Side-chain substitutions in a minibinder against a bacterial anti-sigma factor antagonist

The target was a bacterial anti-sigma factor antagonist, modelled with this sequence: MFEIDFGEDGVIVVVGRLDAAEADRAQAFLDEVPGACVLDMQKLEYISSAGLGVLLKTHKRLTAVGSGLKMIKVSSHINDIFKYSGFDRLFEIETADD

The starting minibinder had this sequence: SRKRRALAADLLDILSKIIEAVENGSIEVFKDLGVSDDLMRQMKEVKRETQELLEKNLPIPQEQIEKFKAVFADVVELLIEDMKNSQ

Predicted complex (target, then binder):
């Protein structure tokens, strides 16, 4: 299952599997967020290339208005993907305490 | 190792999507990024090599991971420049 919604303090909580089936729904949600966007990734189990495309498109939109996408509580596995793909140079990333 | 195979599979998925987006514009952020013919050739070569290793259940050498890092570094540099120039 996949869920995306606002949690505490304006942080957006992403849960489950962000794949091709859920990418359009995730994009539609994120398109409505106008400024600084903080994603809580603690319960994100999987992200596909389609999901990564959602994050990149959102980040580009936000940087165009002087903001950006920040991801917190990123698991070691997902952080490895960002690190080896170099996308950690684009996104502001805080890892989960392991 | 299993960890390296899992990483390679994830990186392959990402690389394949970037190639697709550059070629057909499926993801706007990559559509006008200015990926050179040489970089595209390198990306496609890494994709092909990794697909073959995974399909044949062959080991993924660390060298293959480094090839991903090299092509991704070039793509990311283009993305950084593109986003700096966005107003």
């Amino acid at each position: 299952m996949f869920e995306i919604d606002f949690g505490e303090d304006g942080v957006i909580v992403v849960v489950g599997r962000l794949d091709a089936a859920e990418a359009d729904r995730a994009q539609a949600f994120l398109d409505e967020v106008p400024g600084a966007c903080v994603l809580d990734m603690q319960k994100l189990e999987y992200i596909s290339s389609a999901g990564l495309g959602v994050l990149l498109k959102t980040h580009k939109r936000l940087t165009a208005v002087g903001s950006g996408l920040k991801m917190i509580k990123v698991s070691s596995h997902i952080n490895d993907i960002f690190k080896y793909s170099g996308f950690d140079r684009l996104f502001e990333i805080e890892t989960a305490d392991d | 190792s299993r960890k390296r195979r899992a990483l390679a599979a994830d990186l392959l998925d990402i690389l394949s999507k970037i190639i697709e987006a550059v070629e057909n514009g499926s993801i706007e952020v990559f559509k006008d990024l200015g990926v050179s013919d040489d970089l595209m050739r390198q990306m496609k070569e890494v994709k092909r090599e990794t697909q073959e290793l995974l399909e044949k259940n062959l080991p993924i050498p660390q060298e293959q991971i480094e090839k991903f890092k090299a092509v991704f570094a070039d793509v990311v540099e283009l993305l950084i420049e593109d986003m700096k120039n966005s107003q």

All structures and outcomes described here came from computational prediction, and none was confirmed by experiment.

The first candidate combined p.Asp10Met and p.Gln87Val, and ranked about level with the start. In the binder's first helix, Met10 lay against target Ile81 as aspartate had, while the terminal residue 87 still only grazed target Ala64. Binder Asp13 lost its hydrogen bond to the backbone of target Ser49. Neither substitution was kept.

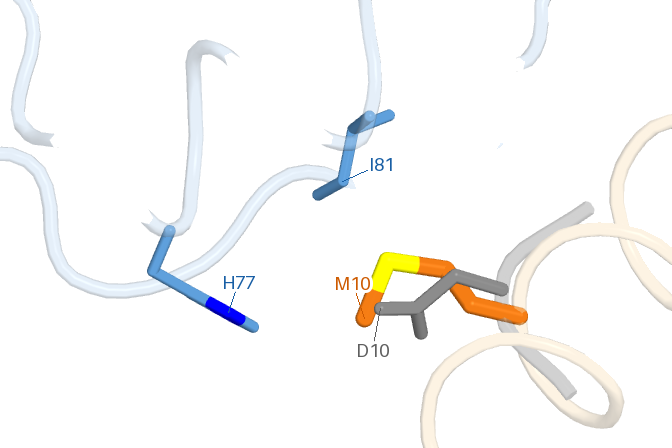
The p.Asp10Met substitution, with the old side chain in gray, the new one in orange, and target His77 and Ile81 in blue. Only one of the repeated predictions is pictured each time, with dashes for its possible hydrogen bonds; the discussion ignores those that don't recur across predictions.

The pair p.Ile65Leu and p.Glu77Asp, both in the third helix, was computed to be favorable. Leu65 preserved the contact with target Tyr84, and the shorter Asp77 preserved the salt bridge to target Arg89. Elsewhere, binder Leu7 gained contact with target Asp80 and Ile81, and binder Gln62 formed a hydrogen bond to Tyr84. The helices may have settled more closely, though neither substitution could be credited alone. Both were carried forward.

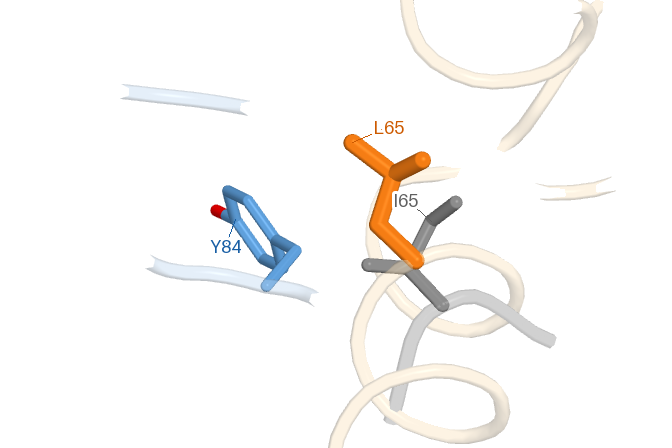
The p.Ile65Leu substitution beside target Tyr84.

Together, p.Asp13Ser and p.Lys17Leu were predicted to be harmless but brought no advantage, and were not retained. Position 13 was by now only marginally in contact and remained so, while Leu17 rested on target Ser49 as lysine had. Neither charge on this stretch of the first helix seemed essential.

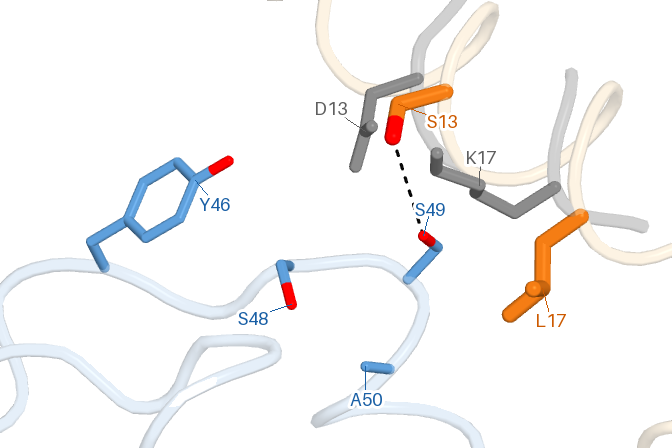
The p.Lys17Leu and p.Asp13Ser substitutions with target Tyr46, Ser48, Ser49 and Ala50.

A candidate carrying p.Val76Trp and p.Asp82Glu ranked far worse than the best design so far. Val76 had sat among target Gly86, Phe87, Arg89 and Leu90. Tryptophan reached target Leu56 and Ser85 and made backbone hydrogen bonds, but left Arg89, and binder Leu79 and Met83 lost contact with Leu90. Glu82 also failed to maintain the salt bridge to target Lys60. The bulky ring may have displaced the third helix, although the lost charge pair could also have mattered.

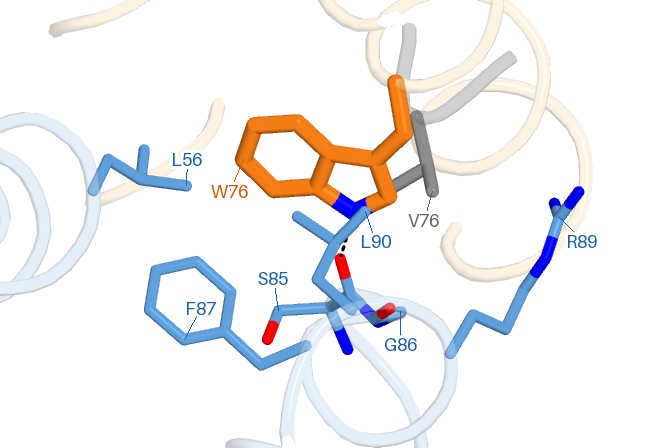
The p.Val76Trp substitution among target Leu56, Ser85, Gly86, Phe87, Arg89 and Leu90.

With p.Asp10Asn and p.Val76Ile, the ranking was essentially unchanged, and neither was adopted. Asn10 exchanged a hydrogen bond to target His77 for one to the backbone of target Ile47. Ile76 touched the same target residues as valine, suggesting that this site had room for a slightly larger branched side chain.

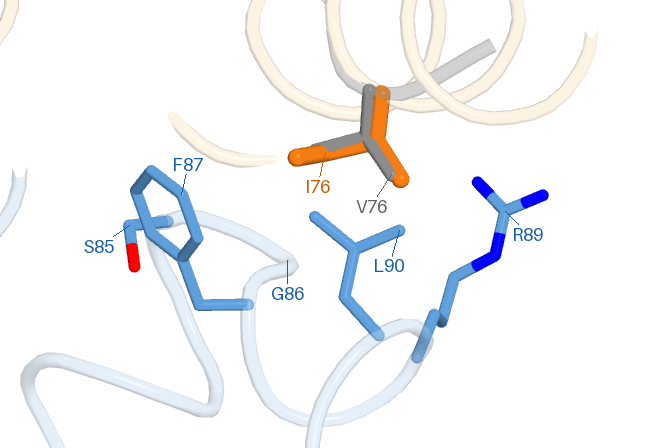
The p.Val76Ile substitution with target Ser85, Gly86, Phe87, Arg89 and Leu90.

Introducing p.Ala6Arg and p.Phe30Tyr was predicted to be advantageous. In the first helix, Ala6 had scarcely reached target His77, whereas the long arginine lay against it and formed a hydrogen bond. In the binder's loop, Phe30 had contacted target Leu56; tyrosine, with its added hydroxyl, instead met target Ser49 and hydrogen-bonded to its backbone. Binder Asp10, Ile14 and Ile18 gained contacts with target Tyr46, Ser48 and Ser49, respectively. Either new polar group could have contributed, and both entered the best design so far.

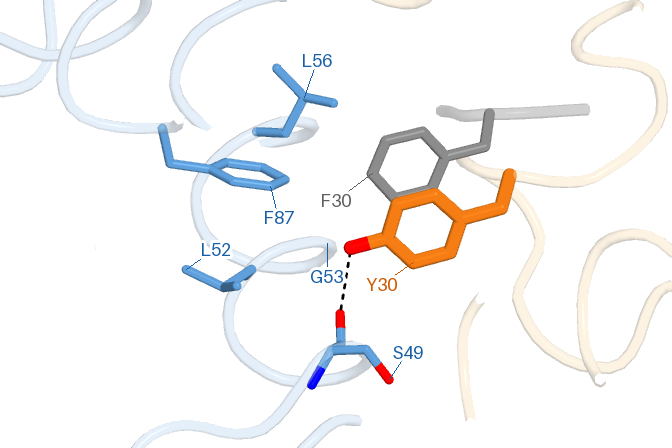
The p.Phe30Tyr substitution with target Ser49, Leu52, Gly53, Leu56 and Phe87.

The combination of p.Leu11Tyr and p.Phe68Ile was computed to be strongly unfavorable. Tyr11 kept leucine's contact with target Tyr84 and added a hydrogen bond to the backbone of target Ser85, while Ile68 lost phenylalanine's faint contact with Tyr84. The contacts just gained by binder Asp10, Ile14 and Ile18 disappeared. The larger residue at 11 may have shifted the first helix, or the smaller one at 68 may have weakened its support.

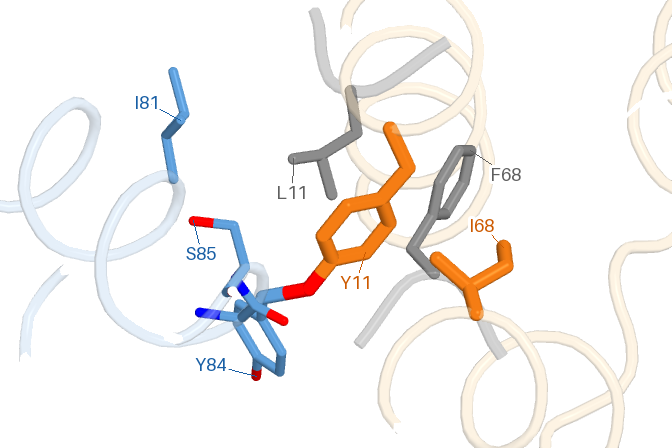
The p.Leu11Tyr and p.Phe68Ile substitutions near target Ile81, Tyr84 and Ser85.

On its own, p.Leu65Phe was predicted to be tolerated, without benefit. Phenylalanine lay against target Tyr84 just as leucine had, so an aromatic partner for that ring apparently offered nothing extra. Leucine stayed.

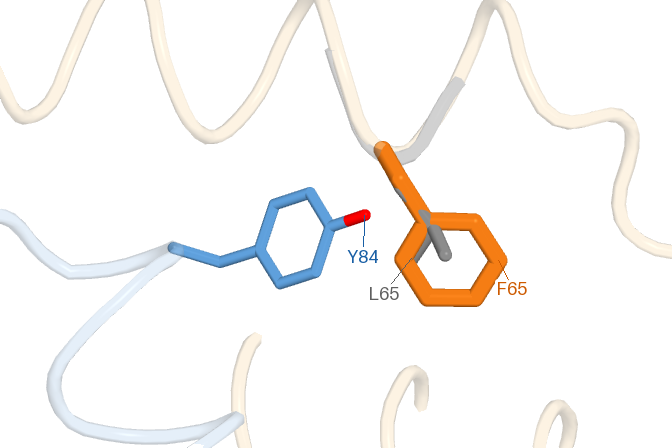
The p.Leu65Phe substitution beside target Tyr84.

The p.Leu79Phe candidate ranked lower. Leu79, in the third helix, had touched both Leu56 and Phe87 of the target, but phenylalanine retained only Leu56. A restored salt bridge between binder Asp82 and target Lys60 did not make up the difference. The flat ring probably fitted this hydrophobic patch less well than leucine.

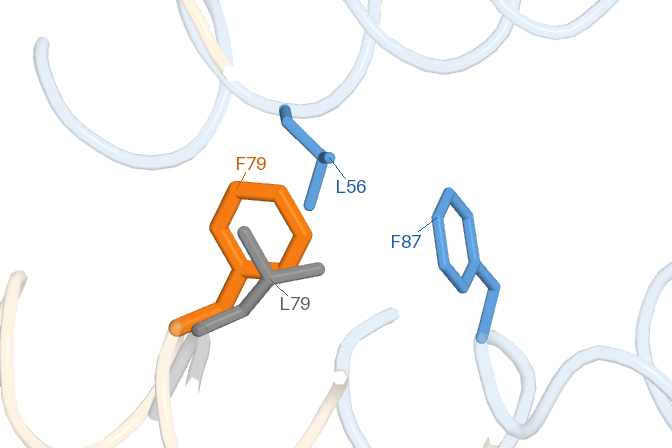
The p.Leu79Phe substitution with target Leu56 and Phe87.

Making the adjacent substitutions p.Phe72Ile and p.Ala73Tyr was predicted to be very damaging. Ile72 still met target Ser85, and Tyr73 kept the backbone hydrogen bond to target Arg89 while adding packing there and at target Gly86. Farther away, binder Ile14, Ile18 and Val29 lost contact with target Ser48, Ser49 and Gly53, respectively. Reshaping the third helix may therefore have disturbed the fit across the interface.

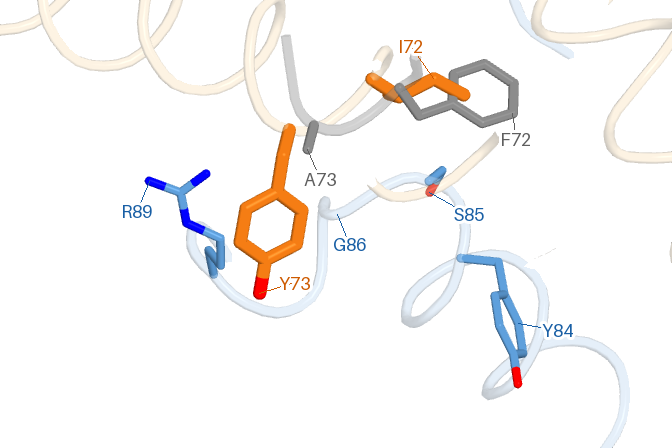
The p.Ala73Tyr and p.Phe72Ile substitutions with target Tyr84, Ser85, Gly86 and Arg89.

The single substitution p.Lys69Gln was computed to be neutral and was not kept. Glutamine preserved the contact with target Tyr84 and added a hydrogen bond to the backbone of target Lys83. Such a bond may gain little when it merely replaces bonds to water.

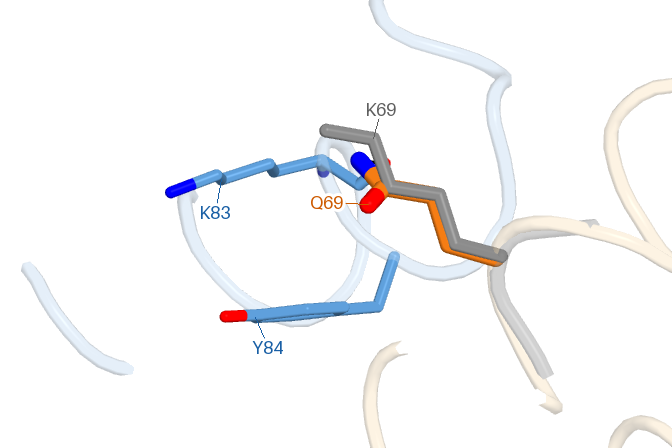
The p.Lys69Gln substitution beside target Lys83 and Tyr84.

In the binder's loop, p.Val29Thr was predicted to be helpful and was carried forward. Both side chains rested against target Gly53, so the contacts did not explain the gain. Threonine has nearly the shape of valine with a hydroxyl in place of a methyl group, which might have suited a partly exposed position.

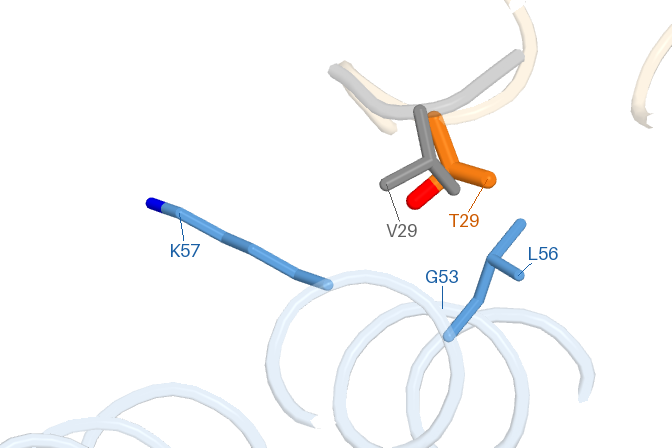
The p.Val29Thr substitution with target Gly53, Leu56 and Lys57.

Pairing p.Leu7Asn with p.Ile14Phe in the first helix gave a candidate that ranked far lower. Leu7 had packed against target His77, Asp80, Ile81 and Tyr84, whereas asparagine offered only hydrogen bonds to His77 and Asp80. Phe14 kept isoleucine's contacts and extended to target Ser85 and Phe87, but binder Ile18 and Ile27 came away from target Ser49. Lost nonpolar packing at 7 and crowding at 14 were both plausible causes.

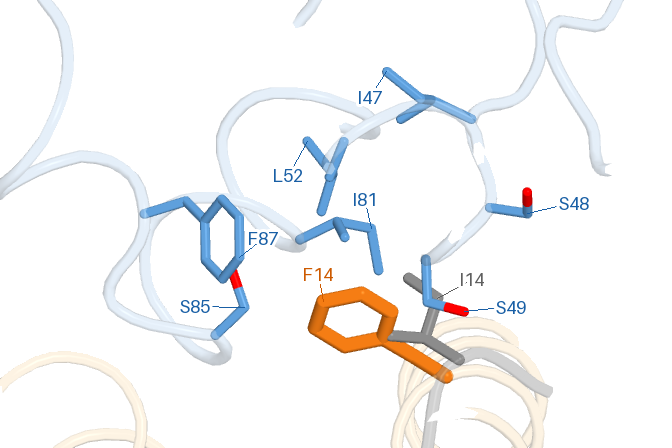
The p.Ile14Phe substitution among target residues including Ser48, Ser49, Leu52, Ser85 and Phe87.

The ranking hardly moved with p.Glu66Asp, so glutamate remained. Either acid only brushed target Tyr84 from the third helix, consistent with a peripheral position where side-chain length mattered little.

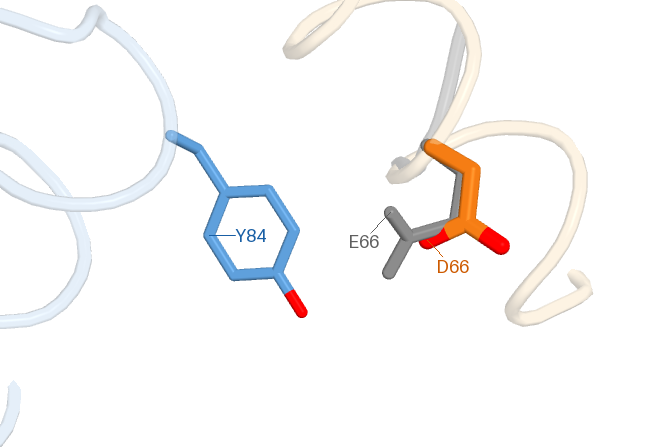
The p.Glu66Asp substitution near target Tyr84.

The substitutions p.Ile27Phe and p.Phe68Tyr were together predicted to be markedly harmful. In the loop, Ile27 had covered target Ser49 and Ala50, but phenylalanine moved to target Gly53. Binder Ile18 also lost Ser49, and binder Leu7 lost target His77. Position 68 remained at the fringe of target Tyr84. The altered loop packing was the more visible change, though an effect of the new hydroxyl within the binder could not be excluded.

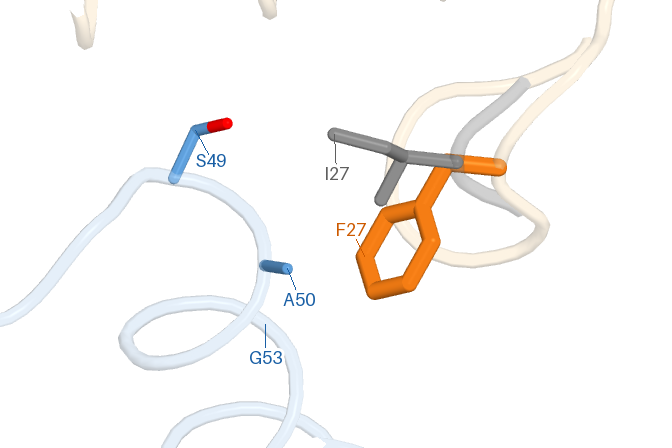
The p.Ile27Phe substitution with target Ser49, Ala50 and Gly53.

A candidate with p.Ile14Leu and p.Leu65Trp ranked much worse. Leu14 held target Ser49 and Leu52 but lost Ser48, and binder Leu7, Asp10 and Ile18 also shed contacts. Trp65 stayed against target Tyr84. Isoleucine's branching may have helped seat the first helix, or tryptophan may have been too large for a site that had accepted phenylalanine.

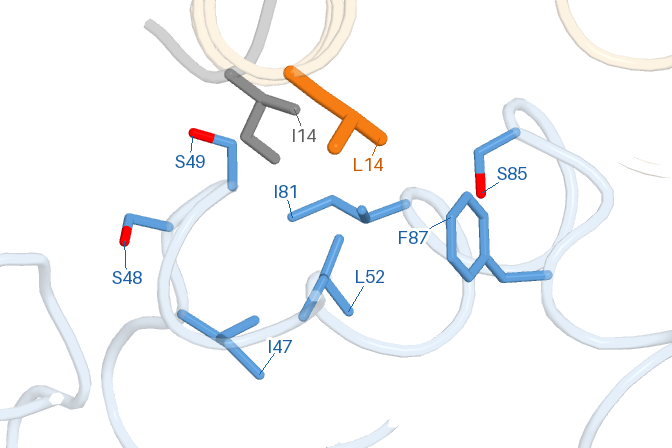
The p.Ile14Leu substitution among target residues including Ile47, Ser48, Ser49 and Leu52.

Combining p.Arg6Leu with p.Thr29Ile was computed to be highly unfavorable. Leu6 still touched target His77 but could not reproduce arginine's hydrogen bonds to that residue and to the backbone of target Glu45. Ile29 shifted from target Gly53 to Leu56. Both substitutions removed polar groups, and their separate costs were unresolved.

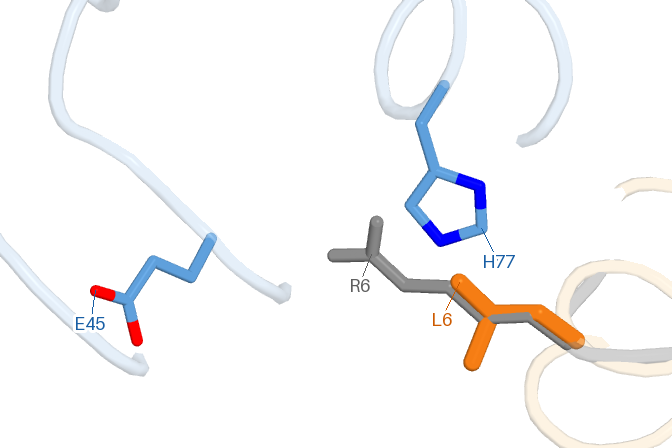
The p.Arg6Leu substitution beside target Glu45 and His77.

The pair p.Leu7Met and p.Val76Glu was predicted to be severely damaging. The binder could not be placed reliably on the target, so no new contacts could be described. Both original residues had packed broadly. Putting a carboxylate beside target Phe87 and Leu90 was a likely penalty, since burying a charge is costly, but methionine may have contributed.

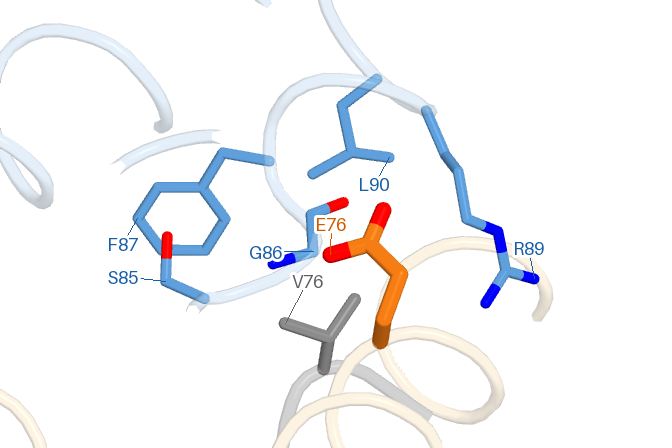
The p.Val76Glu substitution with target Ser85, Gly86, Phe87, Arg89 and Leu90.

With p.Phe72Thr alone, the design ranked worse. Threonine retained contact with target Ser85 and added a hydrogen bond to the backbone of target Tyr84, yet binder Arg6 lost its bond to target His77 and binder Val76 lost contact with target Arg89. The large ring may have supported the surrounding interface, a reading also compatible with the earlier candidate containing Ile72.

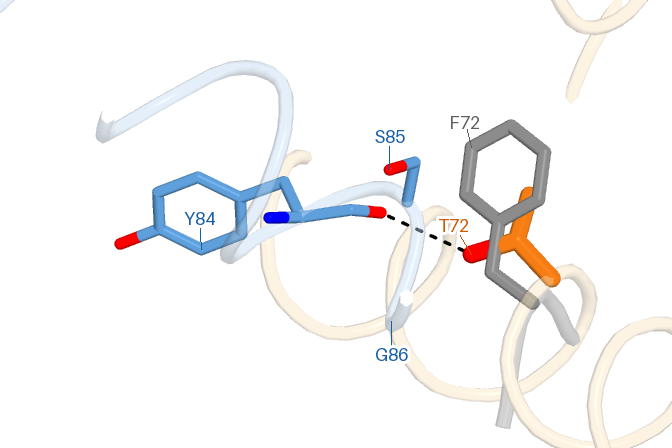
The p.Phe72Thr substitution with target Tyr84, Ser85 and Gly86.

The best design overall carried p.Ala6Arg, p.Val29Thr, p.Phe30Tyr, p.Ile65Leu and p.Glu77Asp. It ranked far better than the start, and its interface was predicted with confidence.

Its sequence was: SRKRRRLAADLLDILSKIIEAVENGSIETYKDLGVSDDLMRQMKEVKRETQELLEKNLPIPQEQLEKFKAVFADVVDLLIEDMKNSQ

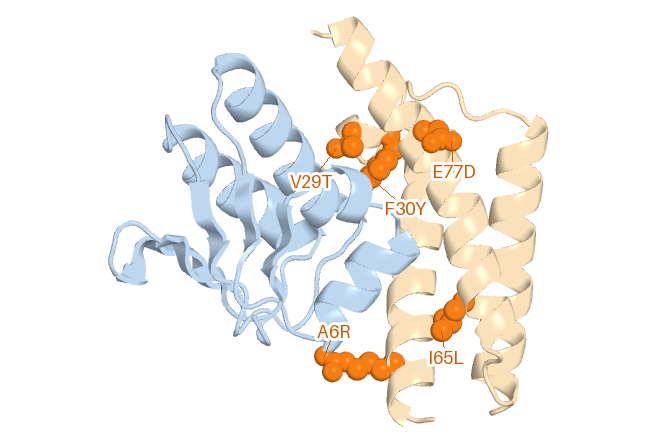
The final complex, with the target in pale blue, the binder in pale orange, and side chains that differ from the start as orange spheres.

The predictions favored a binder with medium-sized aliphatic side chains at the center of the interface: Leu7 against target Ile81 and Tyr84, Ile14 against target Ser48, Ser49 and Leu52, valine or isoleucine at 76 against target Phe87 and Leu90, and Leu79 between target Leu56 and Phe87. Binder Leu11 and leucine or phenylalanine at 65 flanked target Tyr84, and phenylalanine was preferred at binder position 72, beside target Ser85.

Around this center, the favored design placed Arg6 at target Glu45 and His77, and Asp77 at target Arg89. Its loop set Ile27 and Tyr30 against target Ser49 and the small, polar Thr29 against target Gly53.

The predictions disfavored phenylalanine at binder position 79 and threonine at 72, each tested alone. Paired substitutions also argued, less directly, against new aromatic bulk at 11, 14, 27, 73 or 76, a polar residue at 7, a charge at 76, and nonpolar replacements at 6 and 29. An added hydrogen bond or local contact often failed to compensate for packing lost elsewhere.